# Mutating a nanobody against an EndoU domain-containing protein

The target is an EndoU domain-containing protein from Streptomyces europaeiscabiei.

Target sequence: MIHGDRTGGGHKWPGQPGKTVFPRGWDTDKILDGIADVATSPNSVRTQQTGRAGALYTRNGDPSRWKVEGVVDGVNIRVIYEPATDRIVTGFPYQP

Starting nanobody, numbered sequentially: QVQLQESGGGLEQPGGSLRLSCATSGVSSRPTRVGWYRQAPGKQRELVATFHIFIPPEYADFVEGRFTISRDNAKNTVYLQMNGLRPEDTAVYYCHALNLSRRRLRFESYWGQGTQVTVSS

Structure prediction before any mutation:
């Protein structure tokens, strides 16, 4: 599963201390669908967070990470994605 | 499931051009990567070019600027424009998609049936 969560870095209701929480009515399938939708939607805002622009890896050889942000059913979702390894690192709700 | 349909292969002379098409369809088609691979007889399948939704296209070294991958989102189609064809480009060309499945967040590979490209004088 993605880092710390298939749902699971404490973001599924009722959540864990210090973590944002998806709405109570979102089950695991809904959460994972929302993450996949944001990760692949053309409407999402994509920001490369590490590495030179367009590079698959940082100078140190770590996969470059991208922040991908979008909205599903009124919930703002942030996904961290590594294109070099085709990996969803994590996804969670956030406050804009 | 994701379905891939290649077209545009054929016979061409050295120095000629071909344009391959790969139309994608199917429920939950959410490819993050679509690309072209080729396989000549007796050789292993090798990457030619890959389009990724986040980064500039990547090309194998042997392409040497002769091929260009592009996308038409309205048609859900990815193209490979092949210029300056050489006999060494003779192969079956396969479209590949890496699709992000819902619910499980798994990347799954899908392949087309292939289209033959033959370059001979």
């Amino acid at each position: 599963m993605i880092h710390g969560d298939r749902t699971g870095g404490g973001h599924k209701w009722p959540g864990q201390p210090g973590k944002t929480v998806f709405p109570r009515g979102w089950d695991t399938d809904k959460i994972l669908d929302g993450i996949a939708d944001v990760a692949t939607s053309p409407n999402s805002v994509r920001t490369q967070q590490t590495g030179r622009a367009g590079a698959l890896y940082t100078r140190n050889g770590d996969p470059s990470r991208w922040k991908v942000e979008g909205v599903v059913d009124g919930v703002n979702i942030r996904v961290i994605y590594e294109p070099a390894t085709d990996r969803i690192v994590t996804g969670f709700p956030y406050q804009p | 499931q994701v379905q891939l349909q290649e077209s545009g292969g054929g016979l061409e002379q050295p120095g000629g051009s071909l344009r391959l098409s790969c139309a994608t369809s199917g429920v939950s088609s959410r490819p993050t990567r679509v690309g072209w691979y080729r396989q000549a007889p007796g050789k292993q399948r090798e990457l030619v070019a890959t389009f990724h939704i986040f980064i500039p296209p990547e090309y194998a070294d042997f392409v040497e600027g002769r091929f260009t991958i592009s996308r038409d989102n309205a048609k859900n189609t990815v193209y490979l424009q092949m210029n300056g064809l050489r006999p060494e480009d003779t192969a079956v060309y396969y479209c590949h998609a890496l699709n992000l499945s819902r619910r499980r967040l798994r990347f799954e590979s899908y392949w087309g049936q292939g289209t033959q490209v033959t370059v001979s004088s």

All structures and outcomes here are computed predictions, and none is a measurement.

## Trial 1: T32L

Does T32L cost us anything in binding?

Prediction: Yes, binding weakens. In the binder's CDR1, Thr32 only grazes the target's Thr40 and Tyr81, while leucine packs against both. The added contact doesn't explain the loss, and the starting design remains the incumbent.

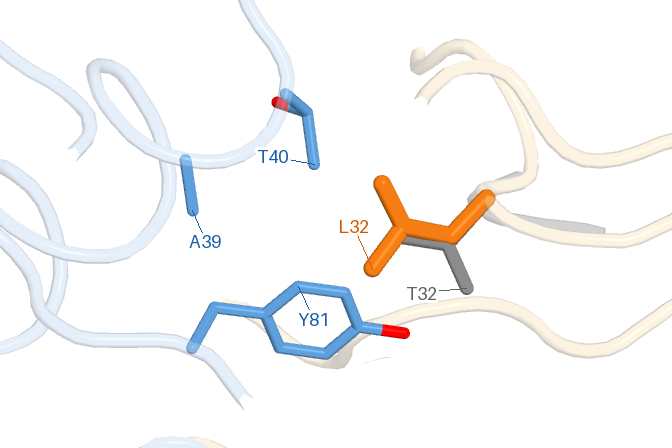
T32L beside the target's Ala39, Thr40 and Tyr81, with the old side chain gray, the new one orange and target residues blue. In every panel, a dashed line is a polar contact in that particular model; some don't hold up in repeat predictions, and the text doesn't count them.

## Trial 2: F54S and L105P

Does the F54S, L105P variant bind less well than the incumbent?

Prediction: Yes, far less well, with no reliable pose. The binder's Phe54 (CDR2) lies against the target's Arg46, Trp66, Val68, Tyr81 and Pro83, and its Leu105 (CDR3) against Met1, Leu32, Ile35 and Ala36. Serine cannot replace an aromatic ring, and proline restricts the backbone, so either could be responsible.

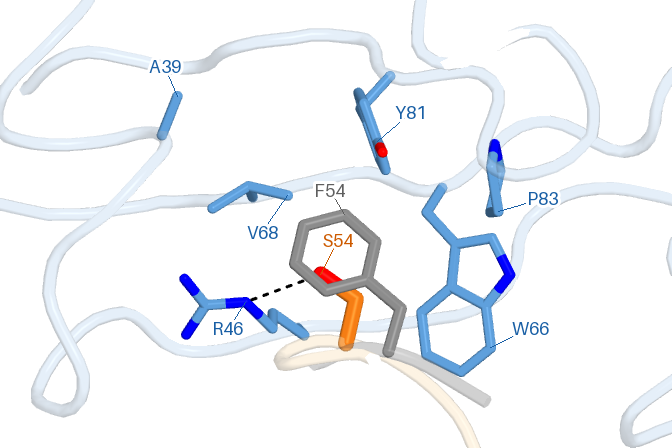
F54S with the target's Arg46, Trp66, Val68, Tyr81 and Pro83.

## Trial 3: L105S

Does L105S outperform the incumbent at binding?

Prediction: No, it underperforms badly, again without a trustworthy pose. This time the binder's Leu105 changes alone. A small, polar serine is probably a poor substitute on the greasy target surface around Leu32 and Ile35.

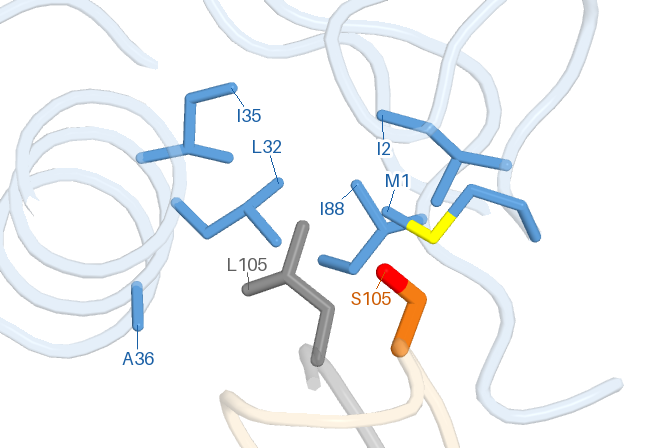
L105S laid onto the earlier pose, near the target's Met1, Leu32, Ile35 and Ala36.

## Trial 4: S28K and T32M

Should S28K with T32M be avoided?

Prediction: No, the pair boosts binding. Neither serine nor lysine at CDR1 position 28 makes a steady contact, but Met32 rests on the target's Tyr81, which threonine only brushed. The binder's Arg102 gains a hydrogen bond to the backbone of target Asp33, while some packing elsewhere is lost.

Flexible methionine may fit better than branched leucine did, though its effect cannot be separated from the lysine's. Both mutations join the incumbent.

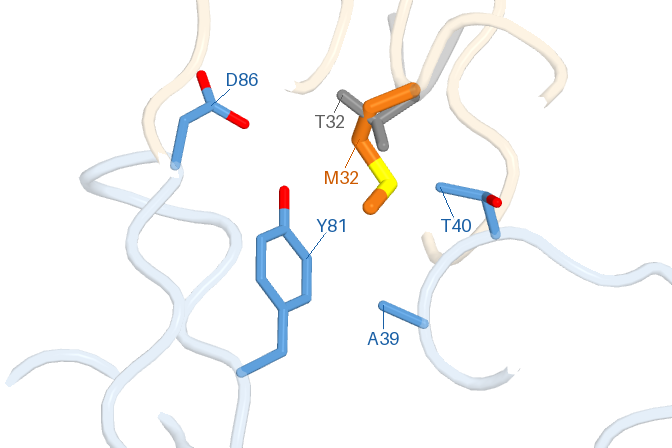
T32M near the target's Thr40, Tyr81 and Asp86.

## Trial 5: L105G

Would L105G bind better or worse than the incumbent?

Prediction: Much worse. Leucine covers the target's Met1, Leu32 and Ile35, whereas glycine hardly reaches the first two. The binder's Phe54 also loses contact with target Trp66. Together with the serine result, this suggests that position 105 needs hydrophobic bulk.

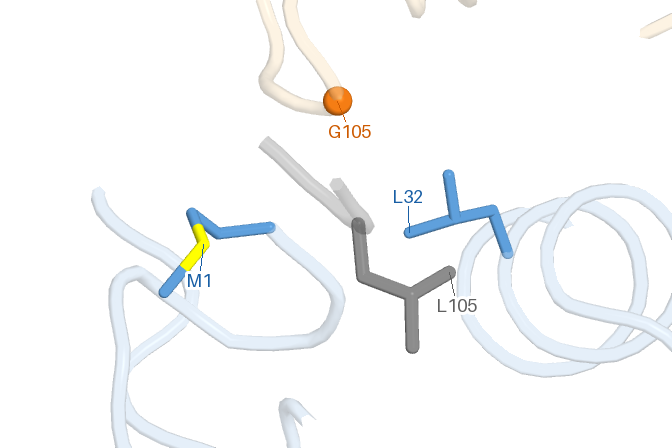
L105G by the target's Met1 and Leu32, with the old binder laid onto the new pose.

## Trial 6: R33N

Does R33N come at a cost in binding?

Prediction: Yes, a large one, and no dependable pose emerges. The binder's Arg33 (CDR1) forms a salt bridge with the target's Asp86 and a hydrogen bond to the backbone of Pro83. Neutral asparagine cannot supply the salt bridge and is probably too short for the hydrogen bond.

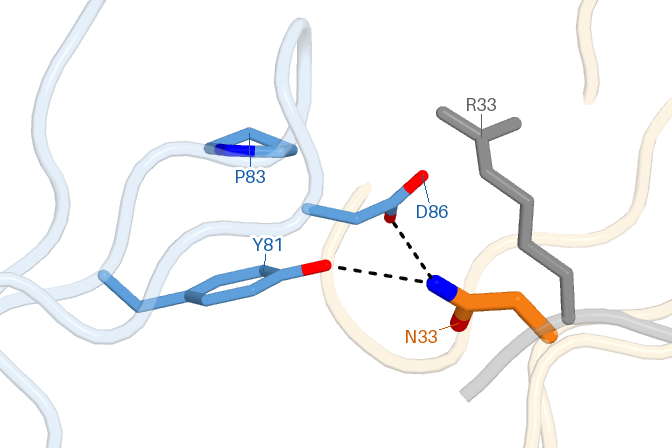
R33N with the target's Tyr81, Pro83 and Asp86.

## Trial 7: M32R and I55L

Does the M32R, I55L variant bind less well than the incumbent?

Prediction: Yes, far less well. Arg32 keeps methionine's packing on target Tyr81, adding a hydrogen bond to it and a salt bridge to Asp86. In CDR2, Leu55 loses isoleucine's faint contact with target Leu56.

The pose shifts, and the binder's Arg33 and His52 lose their hydrogen bonds to Pro83 and Tyr81. The new arginine may disturb that network, but I55L could also contribute.

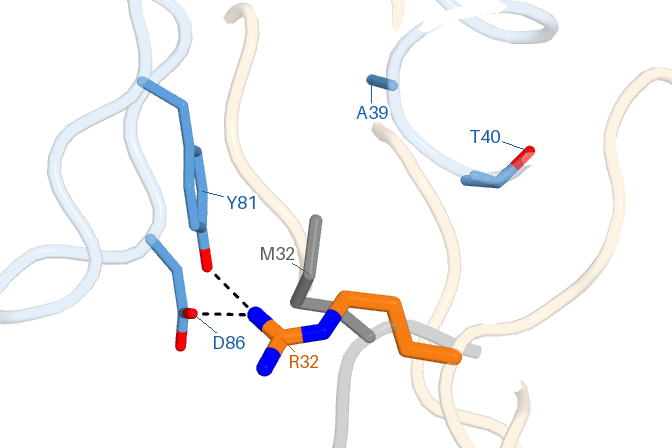
M32R near the target's Tyr81 and Asp86.

## Trial 8: I53L and R106E

Does the I53L, R106E variant outperform the incumbent?

Prediction: Yes, it binds better. In CDR2, Leu53 packs on the target's Thr40 as isoleucine did, though a backbone hydrogen bond to Arg46 is absent in this model. In CDR3, Arg106 has no lasting contact, while glutamate just reaches target Arg6. The binder's Leu100 also picks up packing on Ile88.

An acid plausibly suits the neighborhood of Arg6, but neither mutation is tested alone. Both are carried forward.

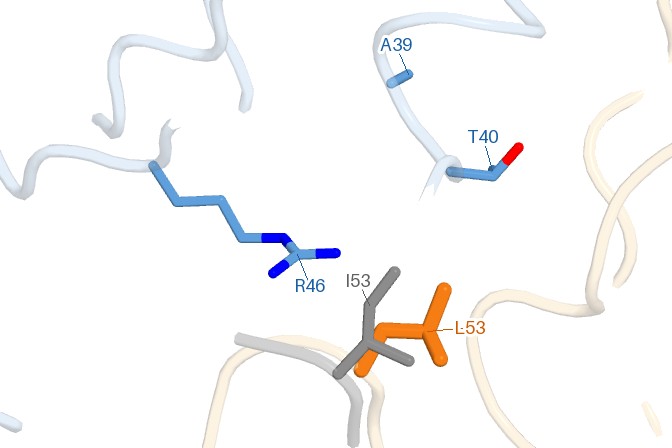
I53L beside the target's Ala39, Thr40 and Arg46.

## Trial 9: I55V and R103L

Should I55V with R103L be avoided?

Prediction: Not necessarily; the pair is neutral. Val55 keeps the packing that the incumbent's isoleucine makes on target Leu56 and Pro83. At CDR3 position 103, arginine and leucine both merely skim target Leu32. With the contacts preserved, both positions look tolerant of these swaps. The incumbent stays.

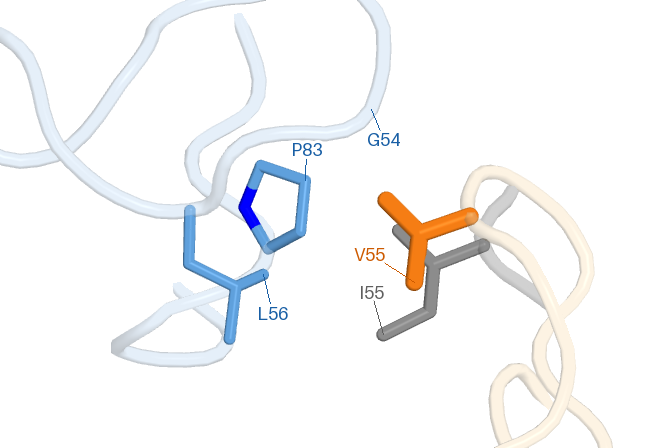
I55V with the target's Gly54, Leu56 and Pro83.

## Trial 10: R104T

Would R104T bind better or worse than the incumbent?

Prediction: Better. Both side chains at this CDR3 position only brush the target's Arg6, so the contacts offer no explanation. Removing a positive charge near another arginine may ease repulsion. Thr104 becomes part of the incumbent.

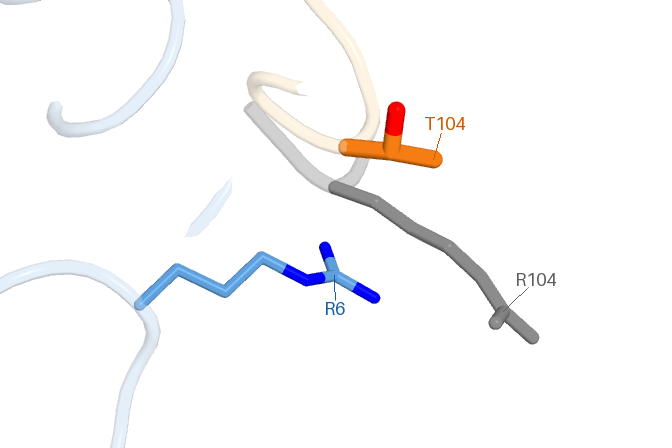
R104T next to the target's Arg6.

## Trial 11: R30I and F54M

Do R30I and F54M cost us anything in binding?

Prediction: Yes, binding falls. The binder's Arg30 (CDR1), though close to the like charge of target Arg46, hydrogen-bonds to the Thr40 backbone and packs on Pro42. Isoleucine keeps only a light touch on Thr40. Met54 retains the target's Arg46, Trp66 and Tyr81 but loses Val68, perhaps because it is narrower than a ring. Either loss could matter.

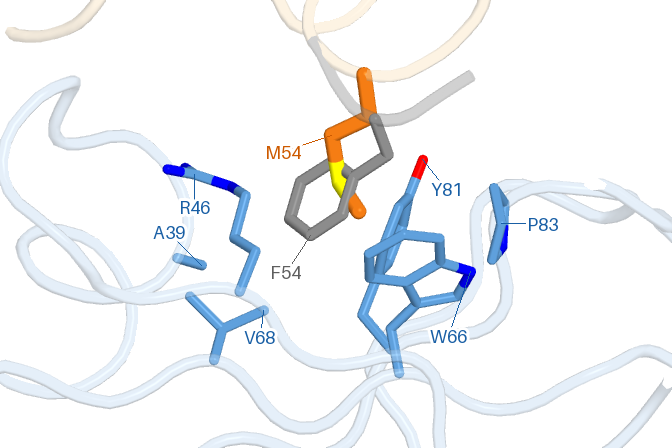
F54M among the target's Arg46, Trp66, Val68 and Tyr81.

## Trial 12: R33M and L53Q

Does the R33M, L53Q variant bind less well than the incumbent?

Prediction: Yes, less well. Met33 gives up arginine's links to the target's Asp86 and Pro83. Gln53 trades leucine's packing on target Thr40 for hydrogen bonds to the Thr40 backbone and to Arg46. Given R33N, the missing arginine is the likelier cause, although glutamine's own effect is unknown.

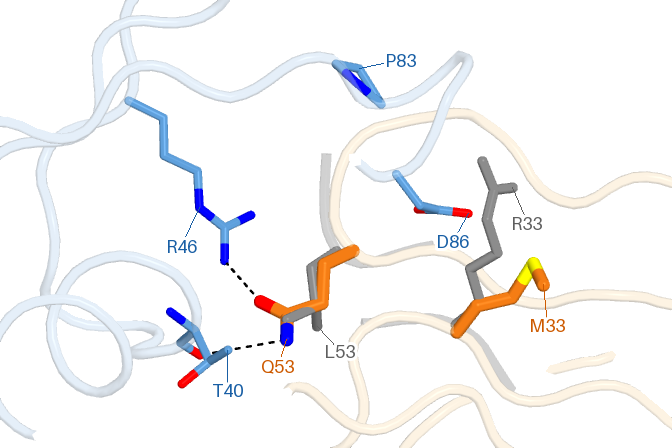
L53Q and R33M with the target's Thr40, Arg46, Pro83 and Asp86.

## Trial 13: F107W

Does F107W outperform the incumbent?

Prediction: No, they perform alike. In CDR3, tryptophan packs on the target's Tyr81, Asp86 and Ile88 just as phenylalanine does, and adds a hydrogen bond to the Asp86 backbone. The binder's Leu105 loses contact with Ile88, which may offset that gain. Phe107 stays.

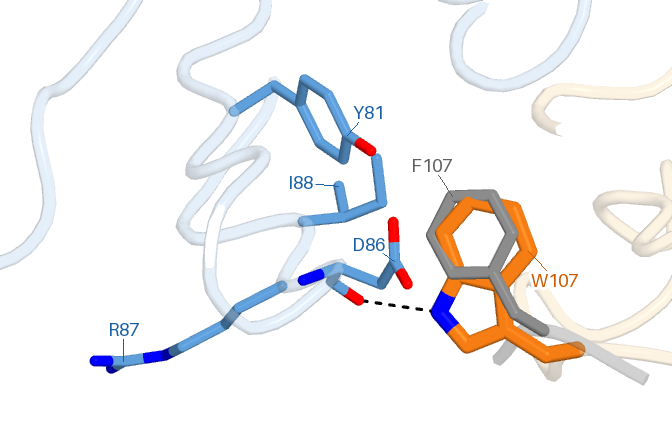
F107W against the target's Tyr81, Asp86, Arg87 and Ile88.

## Trial 14: L53F and L100Q

Should L53F with L100Q be avoided?

Prediction: Yes, binding drops sharply. Phe53 loses leucine's packing on target Thr40 and the backbone hydrogen bond to Arg46 that the incumbent now shows. In CDR3, Leu100 spans the target's Ala36, Thr40 and Ile88, but glutamine keeps only Ala36. The binder's Arg33 also loses its bond to Pro83.

The ring may be too bulky and the amide too polar for these sites, and their shares cannot be separated.

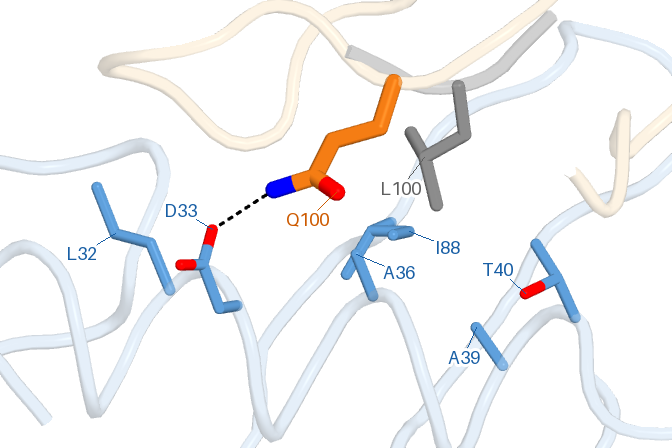
L100Q near the target's Ala36, Thr40 and Ile88.

## Trial 15: R30Y

Would R30Y bind better or worse than the incumbent?

Prediction: Neither; about the same. Tyrosine keeps the packing on target Pro42 and removes the like charge near Arg46. Arginine's hydrogen bond to the Thr40 backbone goes, but the binder's Ser29 makes one instead. These changes may balance out, and Arg30 remains.

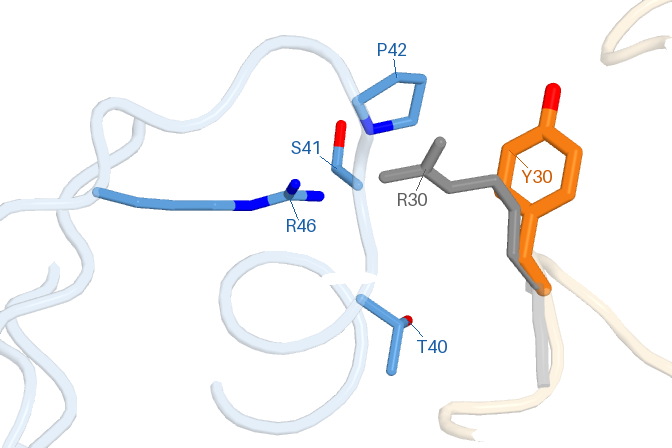
R30Y beside the target's Thr40, Pro42 and Arg46.

## Trial 16: M32L and L100I

Do M32L and L100I cost us anything in binding?

Prediction: Yes, binding declines. Leu32 packs on target Tyr81 as methionine does. Ile100 keeps the target's Ala36 and Ile88 but loses Thr40, and the binder's Ile55 slips off Leu56. Isoleucine's earlier branch point may fit less well, but leucine at 32 also fared poorly in trial 1, so both are suspects.

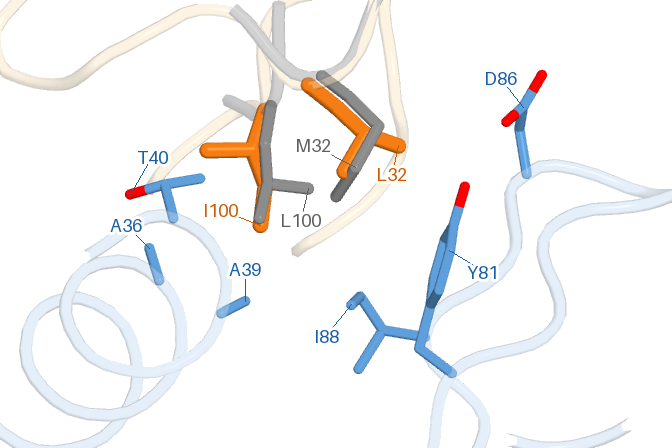
L100I and M32L with the target's Ala36, Thr40, Tyr81 and Ile88.

## The final design

The best design is the incumbent from trial 10, carrying S28K, T32M, I53L, R104T and R106E. It is predicted to bind far better than the starting nanobody, with a confidently modelled interface in which Lys28 now forms a salt bridge with target Asp33.

Final sequence: QVQLQESGGGLEQPGGSLRLSCATSGVKSRPMRVGWYRQAPGKQRELVATFHLFIPPEYADFVEGRFTISRDNAKNTVYLQMNGLRPEDTAVYYCHALNLSRRTLEFESYWGQGTQVTVSS

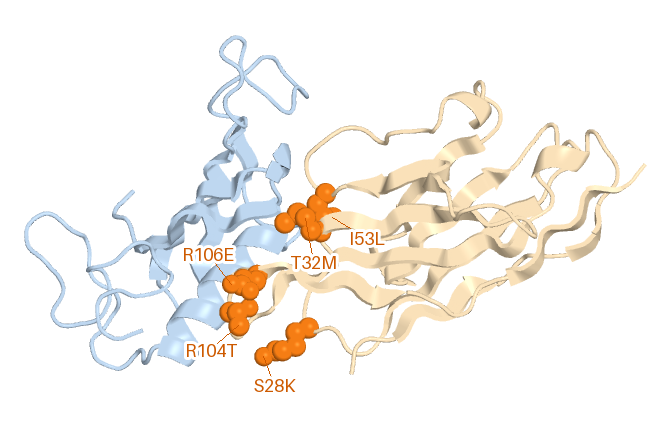
The final complex, with the target pale blue, the binder pale orange and side chains that differ from the start as orange spheres.

## What this target wants

The predictions most clearly favor two binder residues: leucine at 105, covering the target's helical Leu32, Ile35 and Ala36, and arginine at 33, reaching Asp86 and the Pro83 backbone.

Around the target's Tyr81, they favor methionine at 32 and phenylalanine at 54, both judged from paired mutations, and either phenylalanine or tryptophan at 107. Near Thr40, leucines at 53 and 100 fare best, also on paired evidence. His52 and Arg102 supply polar contacts to Tyr81 and to Asp33 and Asp37 respectively, but are never varied.

At the edges, position 30 accepts arginine or tyrosine, and the best design has no positive charge at 104 or 106, near target Arg6. The predictions argue against small side chains at 105, losing the arginine at 33 and placing leucine at 32. They also caution against trusting an added contact, since a new salt bridge or hydrogen bond can come with losses elsewhere.